# Designing a nanobody against a LuxR-family regulator

The target was a bacterial regulatory protein of the LuxR family, from Enterobacteriaceae.

Target sequence, possibly a single domain: MLKIKNDYFTLSVDLSSGRLTRKEKEIIRLLLAGYDAMTVSILTERSVKTVSTQKLSAYKKLGVKSDLTLFPVLIKRWGMQVSCHTQPLISGRPADAGSDLTHESGQ

Starting nanobody, numbered sequentially along the chain: QVQLQESGGGLVQAGGSLRLSCAASGRTSSLYIIGWFRQAPGKEREFVATVRWEDGNIVYADFVKGRFTLSRDNAKNMVYLQMNSLKPEDTAVYYCGALSKSRYRSGYGRFDYWGQGTQVTVSS

Modelled complex:
């Protein structure tokens, strides 16, 4: 089970039947977290060419044909679940004030 | 020019906790990503957790599995790594690293600032 959680959303998907390598899973995880290939290259200390090759190999295994279709394919074919972490932005009260510790005195 | 200084490393028993700190000074407004990396003897350096400076977006490496929490104090330009449920395989030198906006835009594929590292040793 691959899980991504940040301030914006939680994603959850089981990709085990795709037989991704550890490096391929890492790349998919980082792309789903919203990082581009340049940032993935920097974080993993692999060349952009290596990241691209591993990404395309993962895409073949997952049935993804382009970067733009990564999310739709994971949702439709792989059953990826998506939950958004939003408060109502209209002038209502938050449903549970203080449930996240990320609000307030930032820069 | 940004300077990074780590602290908080040490020796701890398996199952224990440590809190690492990274103090950033200088032109910190130029930063795009800051985070923690680690390198065990004979292994390649690997990222542990990063935060995108502008929006606070945090990403953890898969091996973290909820055991570590990255946080920051923007007023003090501090980034922390709370490490819980430590295992002997977490033994490594932990580095704070940062990527500037200009380096990111230039397309060069390496972080441009590194601290000197702090040793974390987890005994069984």
């Amino acid at each position: 089970m691959l899980k991504i959680k940040n301030d914006y959303f939680t994603l959850s998907v089981d990709l085990s039947s795709g037989r991704l390598t550890r490096k391929e899973k890492e790349i998919i995880r980082l792309l789903l977290a919203g990082y581009d290939a340049m940032t993935v290259s920097i974080l993993t200390e692999r060349s952009v060419k290596t990241v691209s090759t591993q990404k395309l190999s993962a895409y073949k295994k997952l049935g993804v044909k382009s970067d733009l279709t990564l999310f739709p394919v994971l949702i439709k074919r792989w059953g990826m679940q998506v939950s958004c972490h939003t408060q109502p932005l209209i002038s209502g009260r938050p449903a549970d004030a203080g449930s996240d510790l990320t609000h307030e005195s930032g820069q | 020019q940004v300077q990074l200084q780590e602290s908080g490393g040490g020796l701890v028993q398996a199952g224990g906790s440590l809190r690492l700190s990274c103090a950033a000074s200088g032109r910190t407004s130029s930063l795009y990503i800051i985070g923690w990396f680690r390198q065990a003897p004979g292994k390649e350096r690997e990222f542990v957790a990063t935060v995108r400076w502008e929006d606070g977006n945090i990403v953890y490496a898969d091996f973290v599995k909820g055991r570590f929490t990255l946080s920051r104090d923007n007023a003090k330009n501090m980034v922390y790594l709370q490490m819980n449920s430590l295992k002997p395989e977490d033994t490594a030198v932990y580095y704070c690293g940062a990527l500037s906006k200009s380096r990111y835009r230039s397309g060069y594929g390496r972080f441009d600032y590194w601290g000197q590292g702090t040793q974390v040793t987890v005994s069984s």

All structures and outcomes here were computed, and none was confirmed by experiment.

1. The first replacement was R110K in the binder's CDR3, where Arg110 only grazed the target's Ile42. Predicted affinity was essentially unchanged, so the starting design remained the baseline. Lys110 grazed the same residue, while the pose shifted and the binder's Thr50 lost contact with target Leu43. Exchanging one long, positive side chain for another seemed to matter little here.

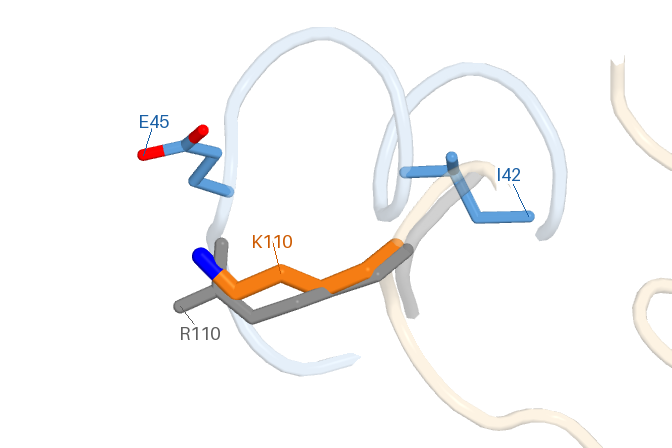
R110K near target Ile42 and Glu45, with the old side chain overlaid in gray, the new one in orange and target residues in blue. In every panel, a dashed line is a polar contact in that particular model; the description keeps to bonds found in a majority of the models.

2. V59D put a carboxylate in CDR2, where Val59 had rested against the target's Ala33 and Tyr35. The variant ranked worse and was dropped. It could not be placed reliably on the target, but a plausible explanation is the cost of stripping water from a charged group on a largely nonpolar patch.

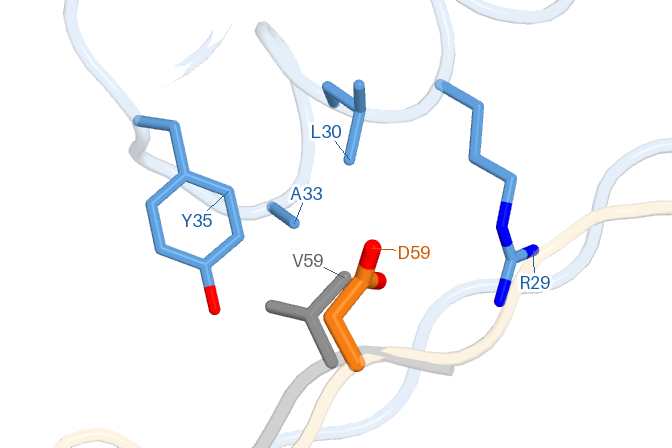
V59D with target Arg29, Leu30, Ala33 and Tyr35.

3. Next came T50Y, Y104D and F111V together. In CDR2, Thr50 had hydrogen-bonded to target Tyr35 and touched Leu43. In CDR3, Tyr104 had hydrogen-bonded to target Asp36 and lain against Met38, while Phe111 covered Ile42 and Leu43. Predicted affinity decreased, and the baseline stayed. No dependable pose emerged. Crowding by Tyr50, repulsion between Asp104 and target Asp36, or the smaller reach of Val111 could each have contributed.

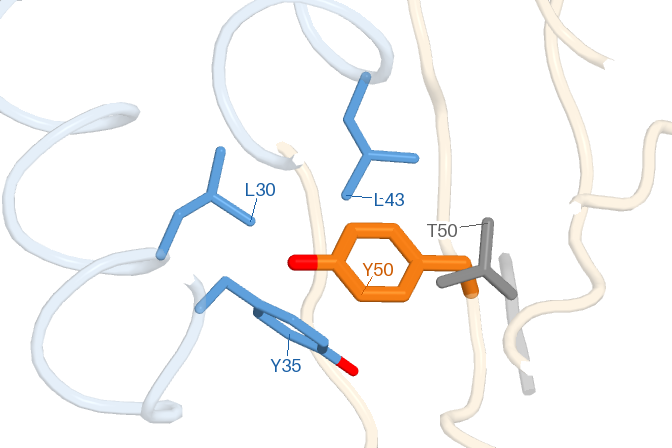
T50Y with target Leu30, Tyr35 and Leu43.

4. This variant combined I34M, G107S and F111L. The binder's Ile34, in CDR1, had no consistent target contact, Gly107 brushed target Met38, and Phe111 sat on Ile42 and Leu43. It was predicted to bind more tightly and became the baseline. In a shifted pose, Leu111 retained Ile42, while Met34 and Ser107 made no lasting contact. The binder's Thr50 left Leu43, and Tyr104 lost its bond to Asp36 and its close fit with Met38. These losses do not explain the gain, and this variant alone could not show which replacement was responsible.

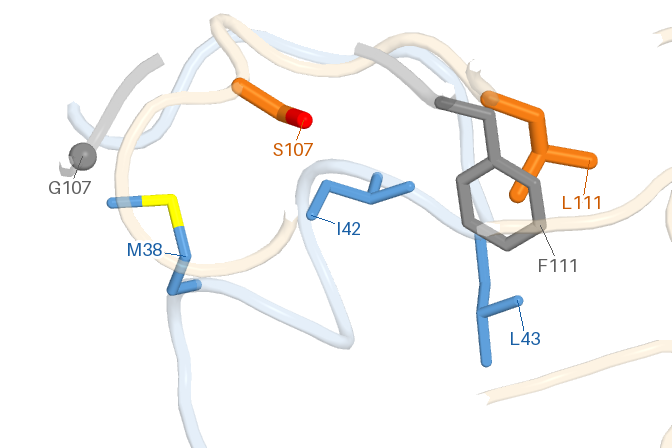
F111L and G107S with target Met38, Ile42 and Leu43.

5. R110T shortened and neutralized the binder's Arg110, still only lightly touching target Ile42. The variant ranked about level with the baseline and was not kept. Thr110 skimmed Ile42 and Glu45. Alongside the lysine result, this suggested that neither length nor positive charge was important at this position.

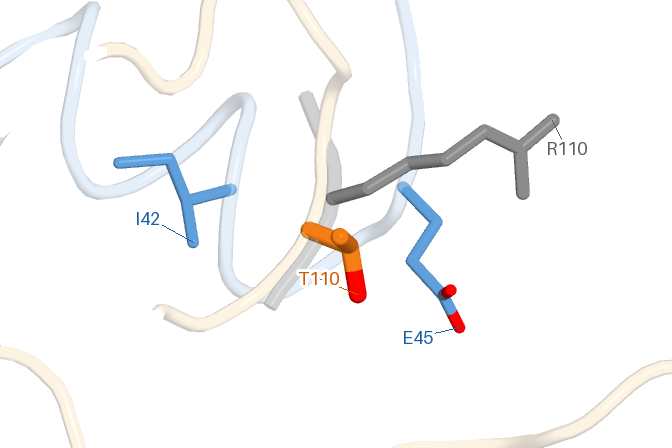
R110T with target Ile42 and Glu45.

6. S107G restored the original glycine in CDR3, removing a serine with no regular target contact. Predicted affinity held steady, and Ser107 stayed in the baseline. Gly107 brushed target Met38, and the binder's Tyr104 recovered its contacts with Asp36 and Met38, apparently to little benefit. Since the serine was dispensable, the gain in variant 4 probably came from I34M, F111L or both.

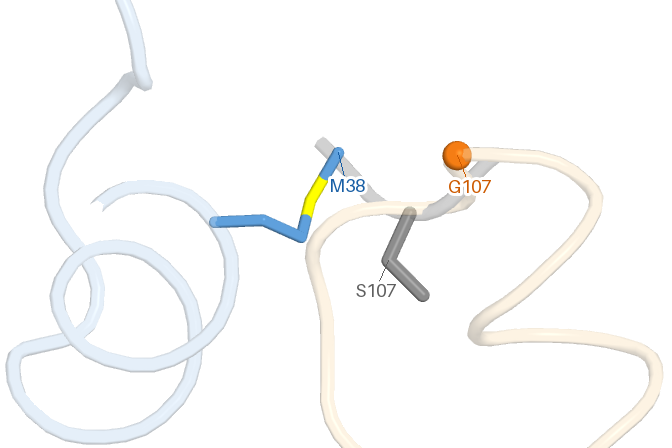
S107G near target Met38, with the old binder overlaid on the new pose.

7. Y104I, R105F and L111H all fell in CDR3. Tyr104 and Arg105 had been at the fringe of target Met38, and Leu111 had pressed against Ile42. The combination was predicted to bind more weakly and was discarded. Its pose was too uncertain for contacts to be assigned. A polar histidine might suit Ile42 poorly, but the other replacements could equally have disturbed the loop.

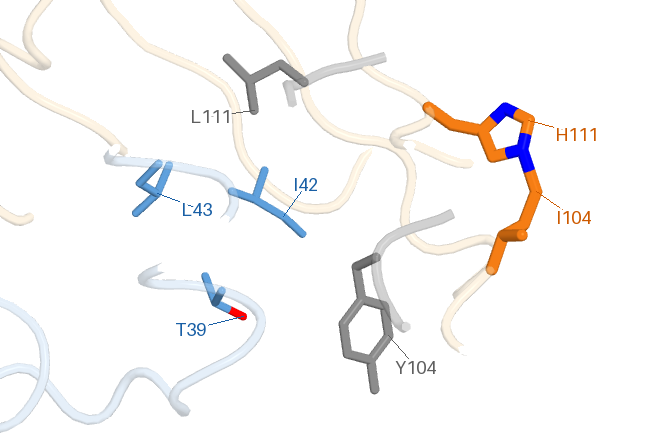
L111H and Y104I, overlaid on the baseline's pose, with target Thr39, Ile42 and Leu43.

8. S107Y placed an aromatic ring where the binder's Ser107 had made no persistent contact. The ranking hardly moved, leaving the baseline as it was. Tyr107 did settle against target Met38, but glycine, serine and tyrosine had now performed alike, suggesting that this part of the target offered little reward.

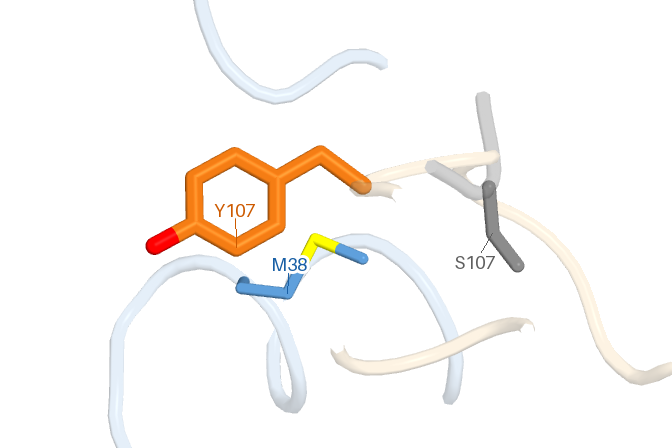
S107Y near target Met38, with the old binder overlaid on the new pose.

9. N57A trimmed a CDR2 asparagine that lay against target Asn6 and hydrogen-bonded to the backbone of Ala33. Predicted affinity increased, and the replacement joined the baseline. Ala57 only lightly touched target Lys5, Asn6, Ala33 and Tyr35, and the binder's Val59 moved off Ala33 and Tyr35. However, the binder's Arg52 now met target Gly34 and formed a backbone hydrogen bond with Tyr35, while its Ile33 reached Leu43. The smaller side chain may have let CDR2 settle more favorably, outweighing the lost bond.

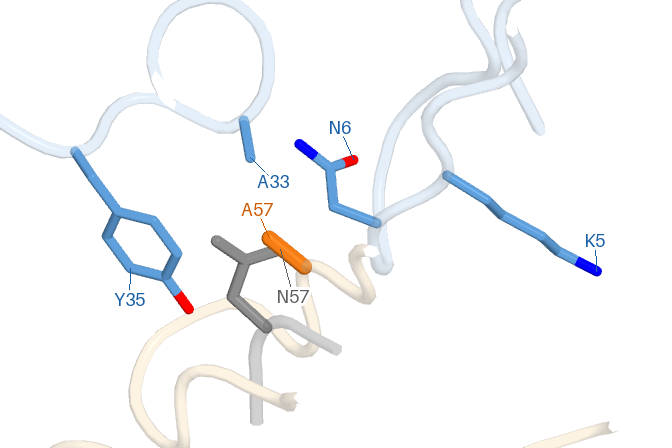
N57A with target Lys5, Asn6, Ala33 and Tyr35.

10. Y32F, A57K and Y108A altered residues with only glancing contacts: CDR1's Tyr32 with target Tyr35 and Thr39, Ala57 with the patch just described, and CDR3's Tyr108 with Met38. This variant ranked far worse and was set aside. Phe32 and Ala108 had no stable contacts. Lys57 lay against target Ala33 and bonded to its backbone, while the binder's Arg52 lost its own bond there and Asp55 lost its backbone pairing with target Asp7. Lysine may have displaced useful CDR2 interactions, although its effect was not isolated.

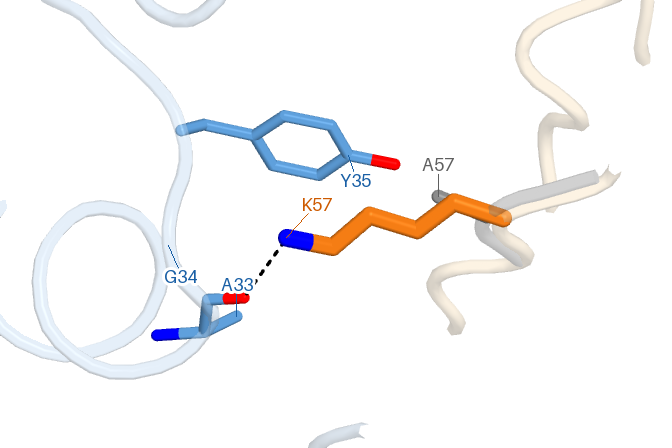
A57K with target Ala33, Gly34 and Tyr35, the old binder overlaid on the new pose.

11. I58T changed a CDR2 residue whose backbone hydrogen-bonded to the backbone of target Lys5. There was no appreciable change in predicted affinity, and Ile58 was retained. Thr58 made the same bond, as might be expected of a main-chain interaction when both side chains are beta-branched.

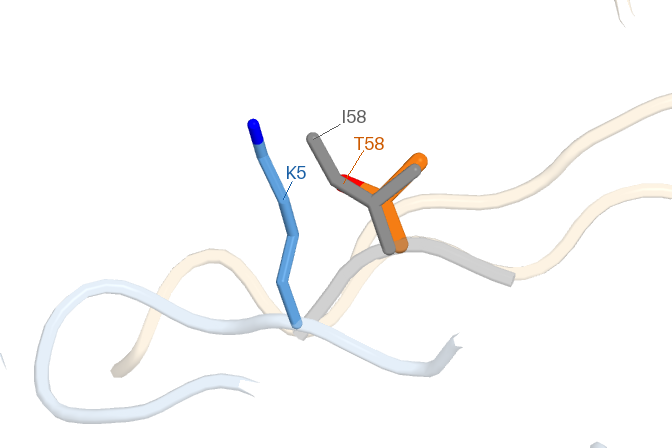
I58T with target Lys5.

12. S100N enlarged a CDR3 serine that had no consistent contact with the target. It ranked much like the baseline and was not adopted. Asn100 also stayed clear, so the amide probably had nothing to engage.

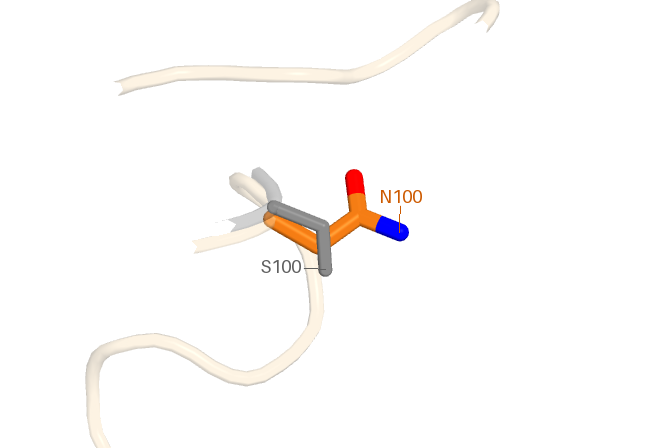
S100N, with no target residue close enough to be drawn.

13. I33S, G56D and A57L were made together. The binder's Ile33, in CDR1, had leaned on target Tyr35 and Leu43. Gly56 had skirted target Lys5, Asn6 and Asp7, with Ala57 loosely touching the adjoining surface. Predicted affinity decreased sharply, and the baseline was kept. Ser33 lost the isoleucine's contacts, Asp56 grazed target Asp7, and Leu57 lay against Asn6, Tyr8 and Gly34. The binder's Thr50 and Val59 regained earlier contacts, but Arg52 lost its hold on target Ala33, Gly34 and Tyr35. Bulk at 57 again coincided with disruption of Arg52, though lost nonpolar contact at 33 or charge repulsion at 56 could also have been responsible.

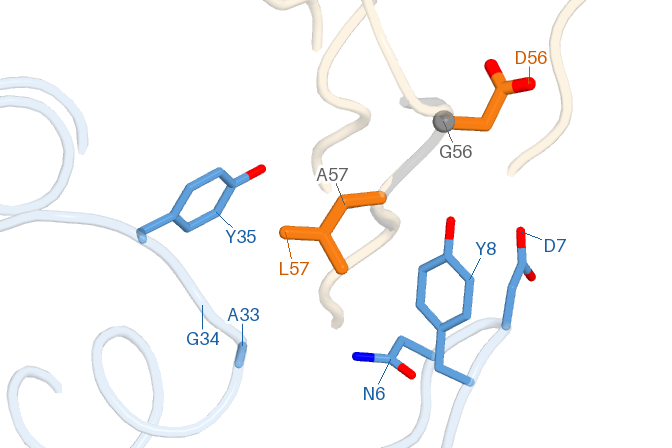
A57L and G56D with target Asn6, Asp7, Tyr8, Ala33, Gly34 and Tyr35, the old binder overlaid on the new pose.

14. I33V removed a single carbon from the binder's Ile33, which sat against target Tyr35 and Leu43. The variant ranked better and became the baseline. Val33 touched both residues more lightly, but the binder's Tyr32 closed onto Tyr35 and Thr50 returned to Leu43. Valine probably made room for these residues while keeping the site nonpolar.

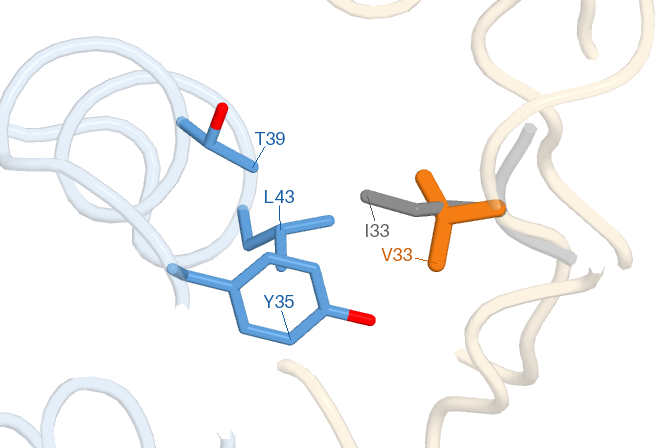
I33V with target Tyr35, Thr39 and Leu43.

15. K101R exchanged positive side chains in CDR3, where Lys101 had no sustained target contact. The variant was predicted to bind about as tightly and was not carried forward. Arg101 found no partner either, consistent with a position outside the interface.

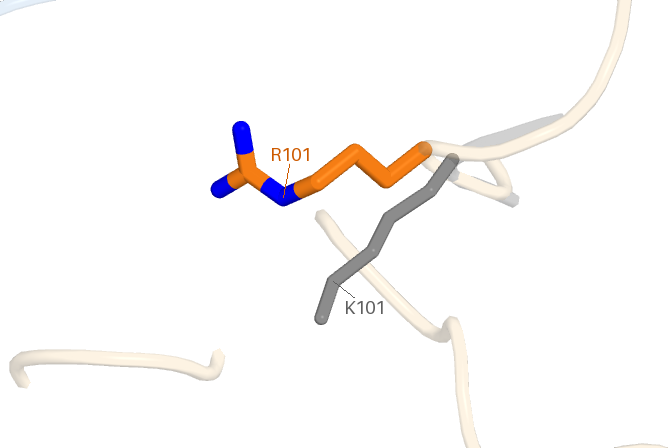
K101R, with no target residue close enough to be drawn.

16. Y32W enlarged the CDR1 ring that lay against target Tyr35. Predicted affinity was similar, so Tyr32 stayed. Trp32 reached both Tyr35 and Thr39, and the binder's Asp62 gained a close contact with target Lys25. Meanwhile, Thr50 lost Leu43 and Arg52 lost Gly34, so the gains and losses may have cancelled.

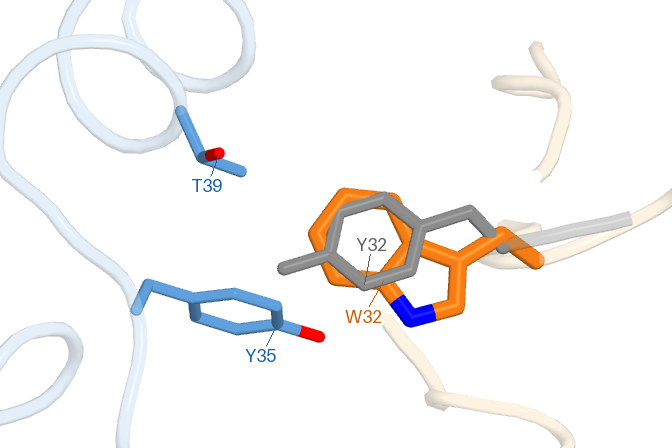
Y32W with target Tyr35 and Thr39.

The best design was variant 14, which carried I33V, I34M, N57A, G107S and F111L. It ranked far better than the starting nanobody, and its interface was predicted with confidence.

Final sequence: QVQLQESGGGLVQAGGSLRLSCAASGRTSSLYVMGWFRQAPGKEREFVATVRWEDGAIVYADFVKGRFTLSRDNAKNMVYLQMNSLKPEDTAVYYCGALSKSRYRSSYGRLDYWGQGTQVTVSS

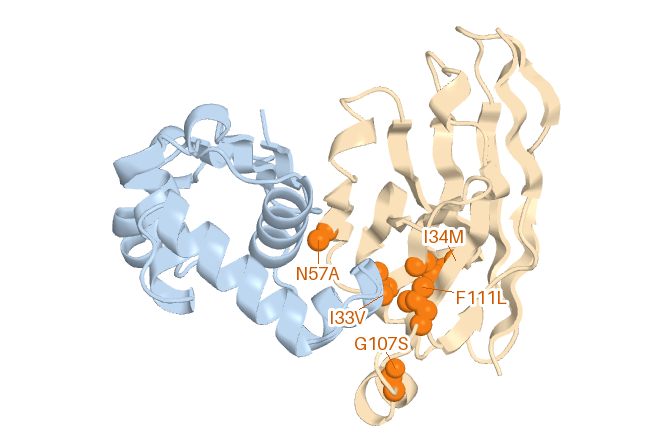
The final complex, with the target in pale blue, the binder in pale orange and the side chains that differ from the start as orange spheres.

Against this target, the predictions favored a snug CDR2 with room to reach the target's backbone. The binder's Arg52 hydrogen-bonded along target Ala33, Gly34 and Tyr35, while Asp55 and Ile58 paired through their backbones with Asp7 and Lys5. Small alanine was preferred at binder position 57, and valine over isoleucine at 33.

The modelled interface also called for nonpolar cover. Binder Leu99 and Leu111 met target Ile42, Phe37 and Thr50 met Leu43, Phe47 met Glu26 and Thr44, and Val59 met Arg29 and Leu30. Either tyrosine or tryptophan at 32 suited target Tyr35. Framework charges supplied salt bridges, from binder Arg45 to target Glu45, Asp62 to Lys25 and Arg29, and Arg72 to Asp7, though these were never varied.

The clearest thing to avoid was aspartate at binder position 59. Bulky residues at 57, serine at 33, and disruption of Arg52 accompanied the largest predicted losses, but only in combined replacements. Side-chain changes at 58, 100, 101, 107 and 110 made little difference. Overall, the predictions favored trimming side chains so that their neighbors could fit over adding contacts at the edge.